# A helical minibinder against a STAS/SEC14 domain-containing protein

The target, a STAS/SEC14 domain-containing protein from Pseudoalteromonadaceae: MEFKNHYGSVSIITDGPIIIGQFSGNINARLVNDFAVDLKKHISALAGKPWAYISHSTQLLATTPDAERGFTHLFRALQGTNCIATAYMFSSSIVLNQMKRIIAQAQSPIQIMDCLFDDLDSAKAYVLKQLEFAEMAC

The starting design, a 91-residue minibinder: SAEEILKRLGAVRRQMQQTERQLSGAIDRAAAALNAPPSWSLRQVFDELKRRRKESGERQRIYEEIRALLPKLKRLREANAALAKARAEAQ

The site has two sides. One is the target's C-terminal helix, from K129 to A137, which meets all three binder helices. The other takes in the helical target residues R76 and Q79 and the loop carrying Q107 and P109, and it faces the beginning of binder helix 1 and the end of helix 3.

All structures and outcomes here are model predictions, untested by experiment. Each variant puts one mutation into the working design, meaning the best design so far, and is compared with it.

## The binder's tail and the target's C-terminal helix

Predicted binding strength for the Q91→E variant is about level with that of the starting design. Q91, the binder's last residue, rests against target R76. A glutamate could in principle pair with that arginine, but it finds no lasting partner, perhaps because the chain end is mobile. The glutamine stays.

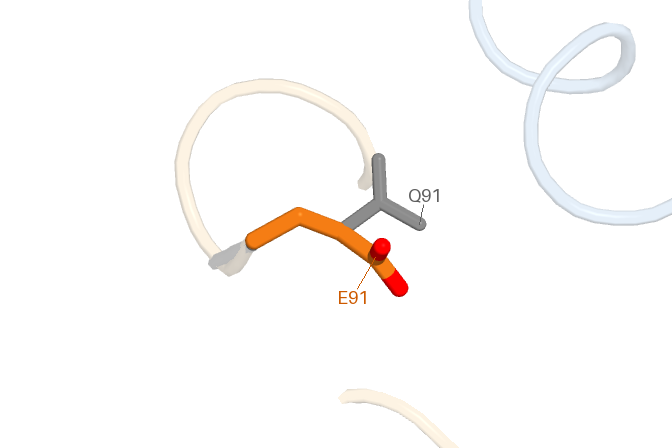
Q91→E, with the old binder laid onto the new pose, the old side chain gray and the new one orange; target residues, blue in close-ups, are too distant to appear here. Throughout, dashed lines are the polar contacts of just the one model drawn; some don't hold up in repeat predictions, and the text doesn't count them.

The L23→V variant is modelled as a weaker binder than the working design. L23, in helix 1, lies against the ring of target F133. With valine the complex cannot be placed reliably, so there are no new contacts to read. Valine is shorter and less comfortable in a helix, and either property could be responsible. Leucine is retained.

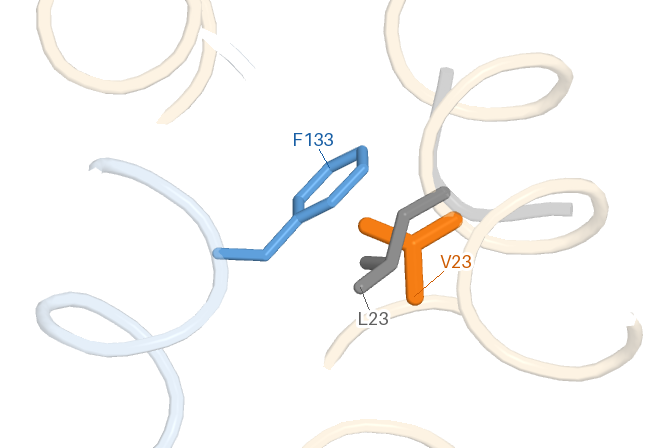
L23→V beside target F133.

With R77→L in helix 3, predicted affinity rises sharply. The arginine hydrogen-bonds to the backbone of target Q130 and touches A134. Leucine gives up the hydrogen bond, keeps A134 and reaches target I84. Elsewhere, binder M16 also meets I84, binder N80 hydrogen-bonds to target N82, and binder R87 settles against target G80. The likely reading is that this nonpolar patch accommodates a long, charged side chain poorly, and that leucine lets the surfaces close. This variant becomes the working design.

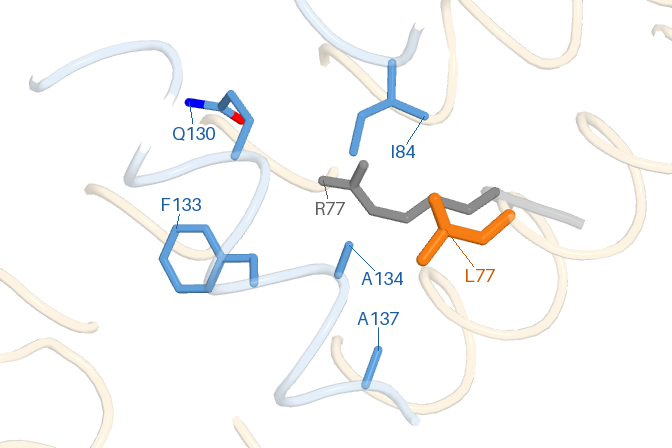
R77→L among target I84, Q130, F133, A134 and A137.

## Along the face of helix 1

S24→R is likely a wash for predicted binding. The binder's serine hydrogen-bonds to target K129, whereas arginine lies against target F133 instead. One modest interaction seems to replace another, and the serine is kept.

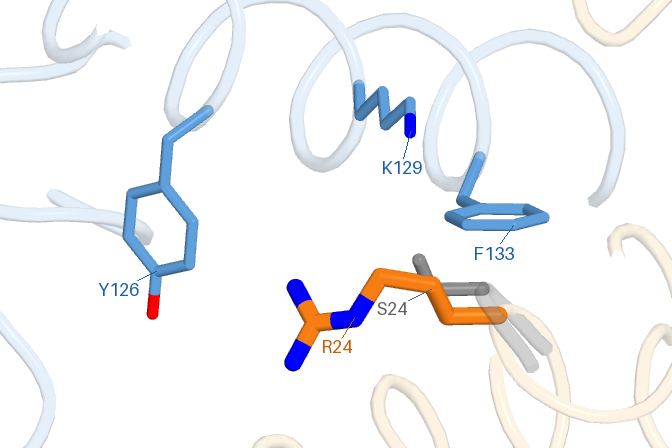
S24→R with target Y126, K129 and F133.

Q17→N in the binder is expected to leave affinity essentially intact. The glutamine only grazes target P109, Q111 and C115, and the shorter asparagine has no persistent contact. Binder L6 also slips off target Q107. Position 17 appears to contribute little, and the mutation is not carried forward.

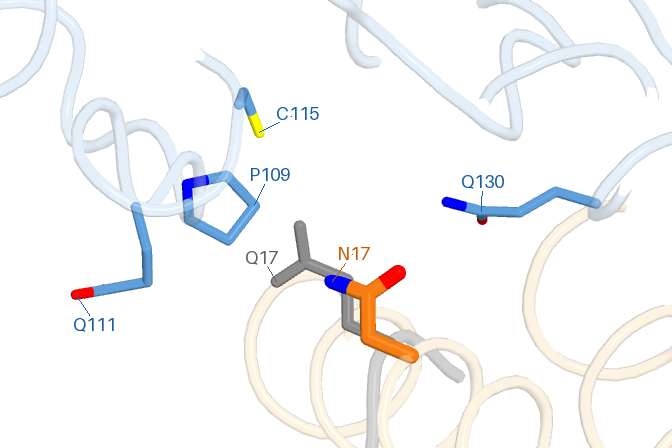
Q17→N near target P109, Q111, C115 and Q130.

Computed binding strength for the R13→I variant is lower than for the working design. Binder R13 leans on target P109 and hydrogen-bonds to the backbone of target Q79 and T81. Isoleucine preserves only the P109 contact. Although binder S24 gains packing against target K129, binder L6, M16 and N80 lose their respective contacts with target Q79, I84 and N82. The arginine's reach and hydrogen-bond donors probably help seat this whole region, and it stays.

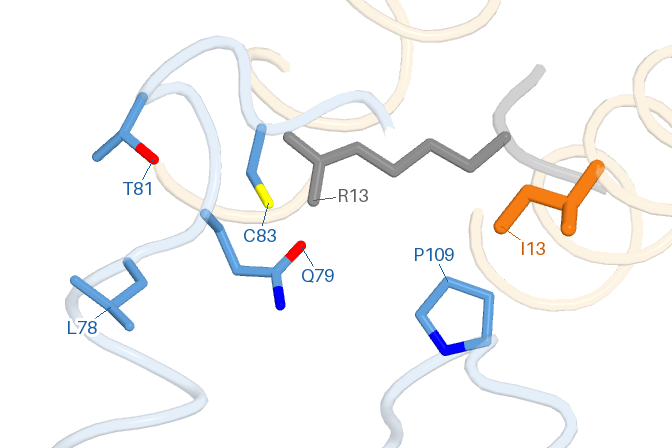
R13→I with target L78, Q79, T81, C83 and P109.

The R21→K variant is predicted to be neither stronger nor weaker than the working design. Both side chains form a salt bridge with target D114, which suggests that either positive group will serve. The arginine remains.

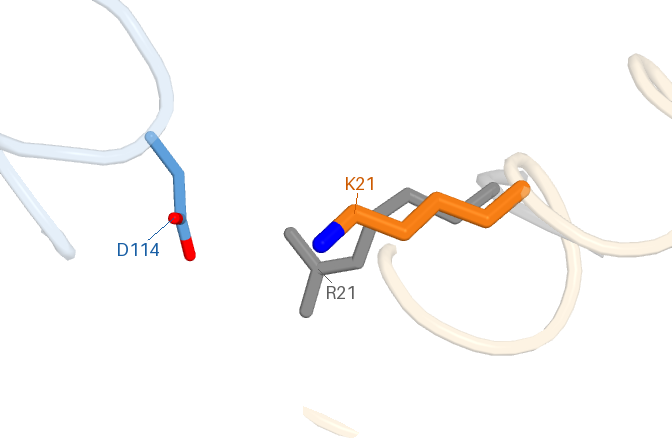
R21→K opposite target D114.

## Around target K129, F133 and M136

When the binder takes L42→P, its predicted affinity rises. Proline touches the same target residues as leucine, K129, E132 and F133, so the contacts alone do not explain the gain. Position 42 is at the start of helix 2, however, where proline is often favorable: its ring restricts the backbone, and no helical hydrogen bond needs its amide hydrogen. It may help hold the helix end in its bound shape. P42 joins L77 in the working design.

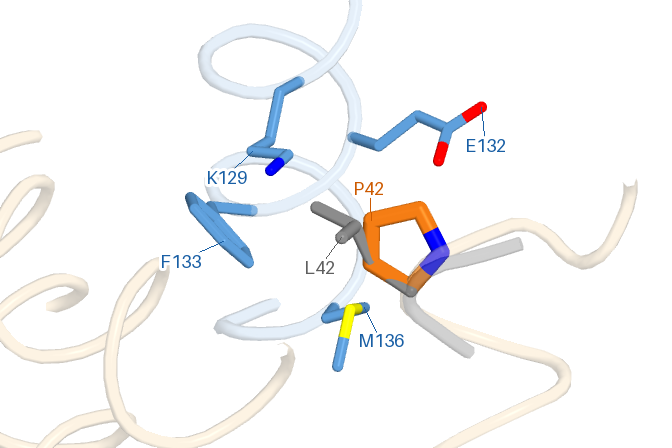
L42→P against target K129, E132, F133 and M136.

S24→D is likely a setback, with weaker modelled binding. The hydrogen bond from binder helix 1 to target K129 becomes a salt bridge, and contact with target F133 persists, which looks attractive on paper. But a short carboxylate beside an aromatic ring may pay more to shed water than the ion pair returns. Arginine, tolerated here, is long enough to carry its charge out toward solvent. Serine stays.

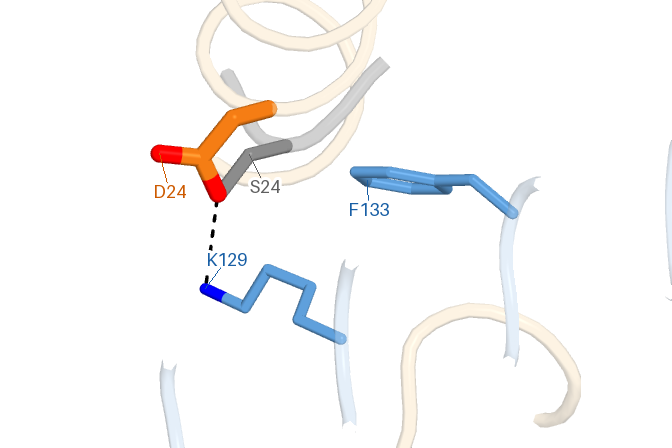
S24→D beside target K129 and F133.

L70→F in binder helix 3 is expected to leave affinity about where it is. Leucine and phenylalanine both sit against target M136 and A137, and the larger ring finds no additional partner. The working design keeps leucine.

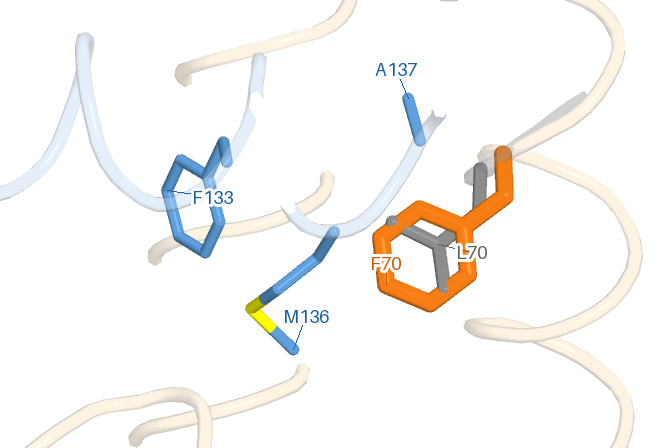
L70→F with target F133, M136 and A137.

## Helix 3 and the patch at target R76 and Q79

Modelled binding strength for the R87→F variant is higher than for the working design. The arginine, near the end of helix 3, hydrogen-bonds to target Q79 and lies against Q79 and G80. Phenylalanine rests on target R76 and Q79. Binder E3 gains a salt bridge with that same R76, while binder Q91 loses a hydrogen bond to its backbone. Plausibly the ring covers the aliphatic stems of the target side chains, and removing a positive charge makes the target's arginine easier to approach. F87 is carried forward with P42 and L77.

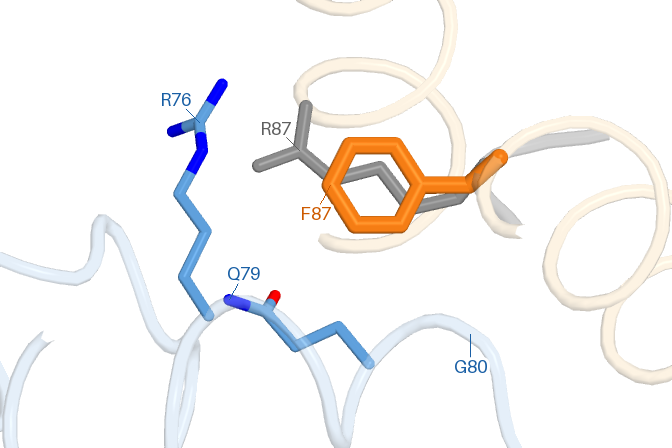
R87→F with target R76, Q79 and G80.

The L70→F variant, rebuilt on this new working design, is again predicted to bind neither more nor less strongly. Either side chain still meets target M136 and A137. The change farther along helix 3 seems to create no use for extra bulk here, so leucine remains.

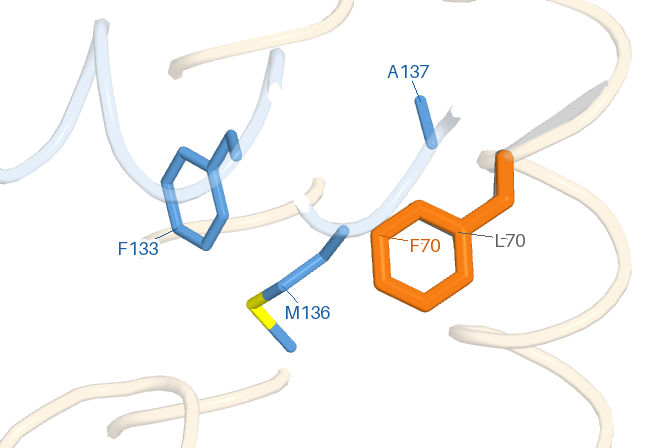
L70→F alongside target F133, M136 and A137.

With L6→D in helix 1, the binder's computed affinity falls. Leucine nestles against target Q79 and Q107. Aspartate leaves both and forms a salt bridge with target R76, while binder E3 loses its own bridge to that residue. The binder apparently just trades one ion pair for another and sacrifices nonpolar packing in the process. The mutation is dropped.

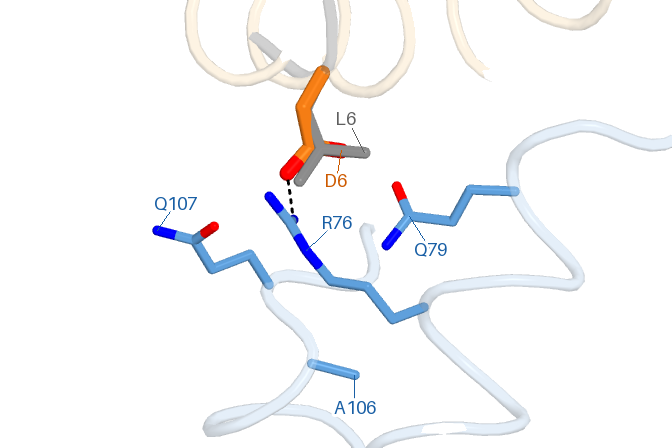
L6→D among target R76, Q79, A106 and Q107.

## The flanks of the target's C-terminal helix

D28→L is predicted to be a wash. The aspartate, in binder helix 1, forms a salt bridge with target K129, and leucine makes no stable contact in its place. That bridge is probably worth little, as is common for ion pairs near solvent. D28 is retained.

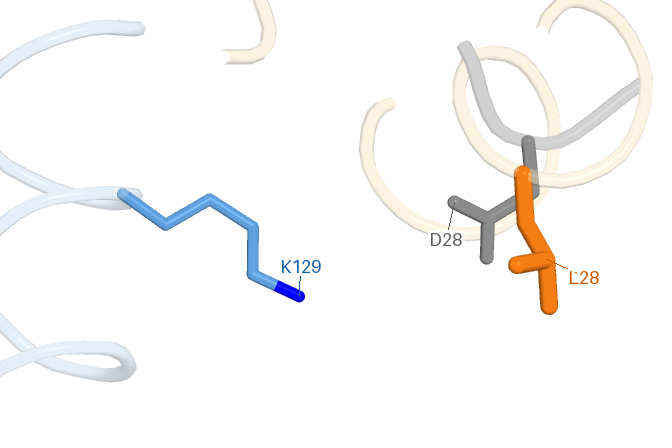
D28→L near target K129.

K74→L in binder helix 3 is expected to make little difference to affinity. Lysine already touches target A137, and leucine keeps that contact while adding target C138. Reaching the very end of the target chain seems to offer little, and lysine stays.

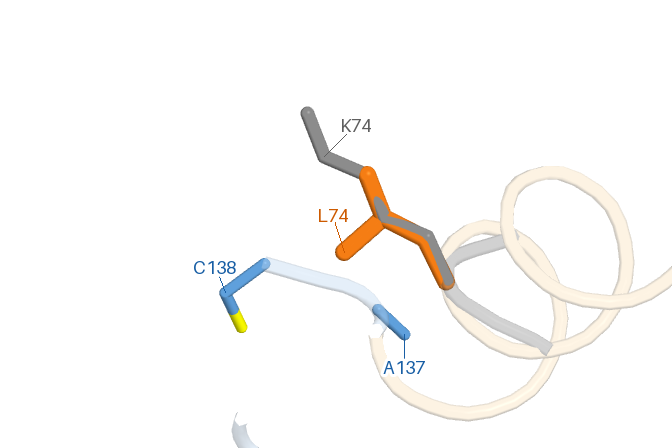
K74→L with target A137 and C138.

Predicted binding strength for the L70→M variant is roughly that of the working design. Methionine covers target M136 and A137 as leucine does, and binder R13 picks up a contact with target Q79 without evident benefit. Position 70 appears to accept nonpolar side chains of several shapes, and it remains leucine.

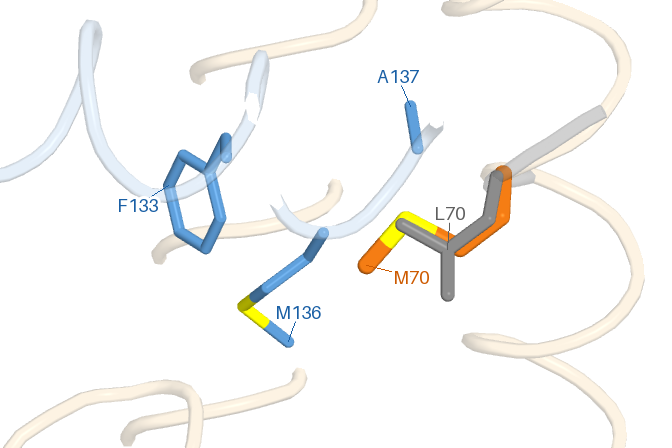
L70→M beside target F133, M136 and A137.

The S24→R variant, now built with P42 and F87 present, is once more modelled as neither stronger nor weaker. Serine hydrogen-bonds to target K129 and touches F133. Arginine lies along both without the hydrogen bond, and binder D28 loses its salt bridge to K129. The gains and losses seem to cancel, leaving the working design unchanged.

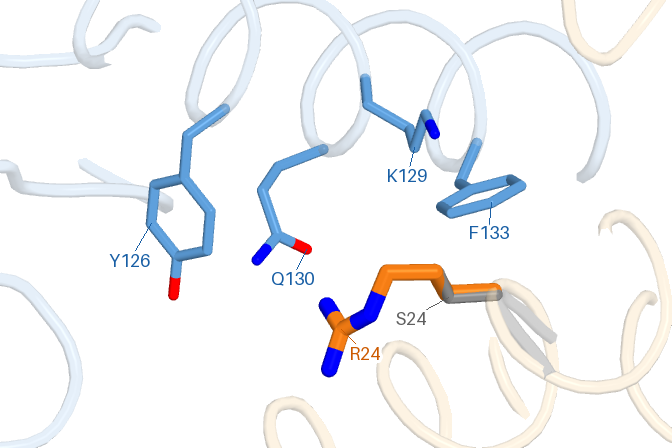
S24→R with target Y126, K129, Q130 and F133.

## The interface as a whole

The best design overall carries L42→P, R77→L and R87→F: SAEEILKRLGAVRRQMQQTERQLSGAIDRAAAALNAPPSWSPRQVFDELKRRRKESGERQRIYEEIRALLPKLKRLLEANAALAKAFAEAQ

It is predicted to bind far more strongly than the starting design, and its interface is modelled with confidence.

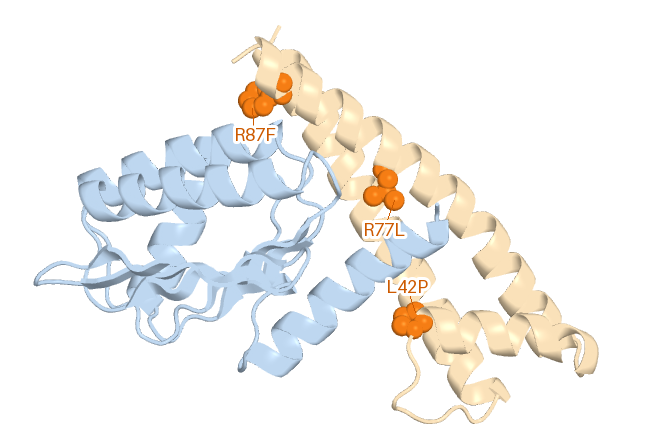
The whole final complex, with the target pale blue, the binder pale orange and the side chains that differ from the start as orange spheres.

The predictions favor a nonpolar binder surface over target I84, F133, A134, M136 and A137. Leucine in place of arginine at binder position 77 gives the largest gain, meeting target I84 and A134. Binder L23 covers target F133 and is preferred to valine, while position 70 takes leucine, phenylalanine or methionine about equally. Proline is favored at position 42, where helix 2 begins against the target's C-terminal helix.

Across the site, the predictions favor phenylalanine at binder position 87 against target R76 and Q79, with leucine at binder position 6 nearby. They also favor arginine at binder position 13, which reaches the target backbone, at C83 in the final model. Binder positions 17, 21, 28, 74 and 91 are indifferent to the substitutions tried, and position 24 accepts serine or arginine.

On this evidence, avoid replacing binder R13 with a short nonpolar residue, trimming L23, or putting aspartate at position 6 or 24, where predicted binding weakens despite a new salt bridge.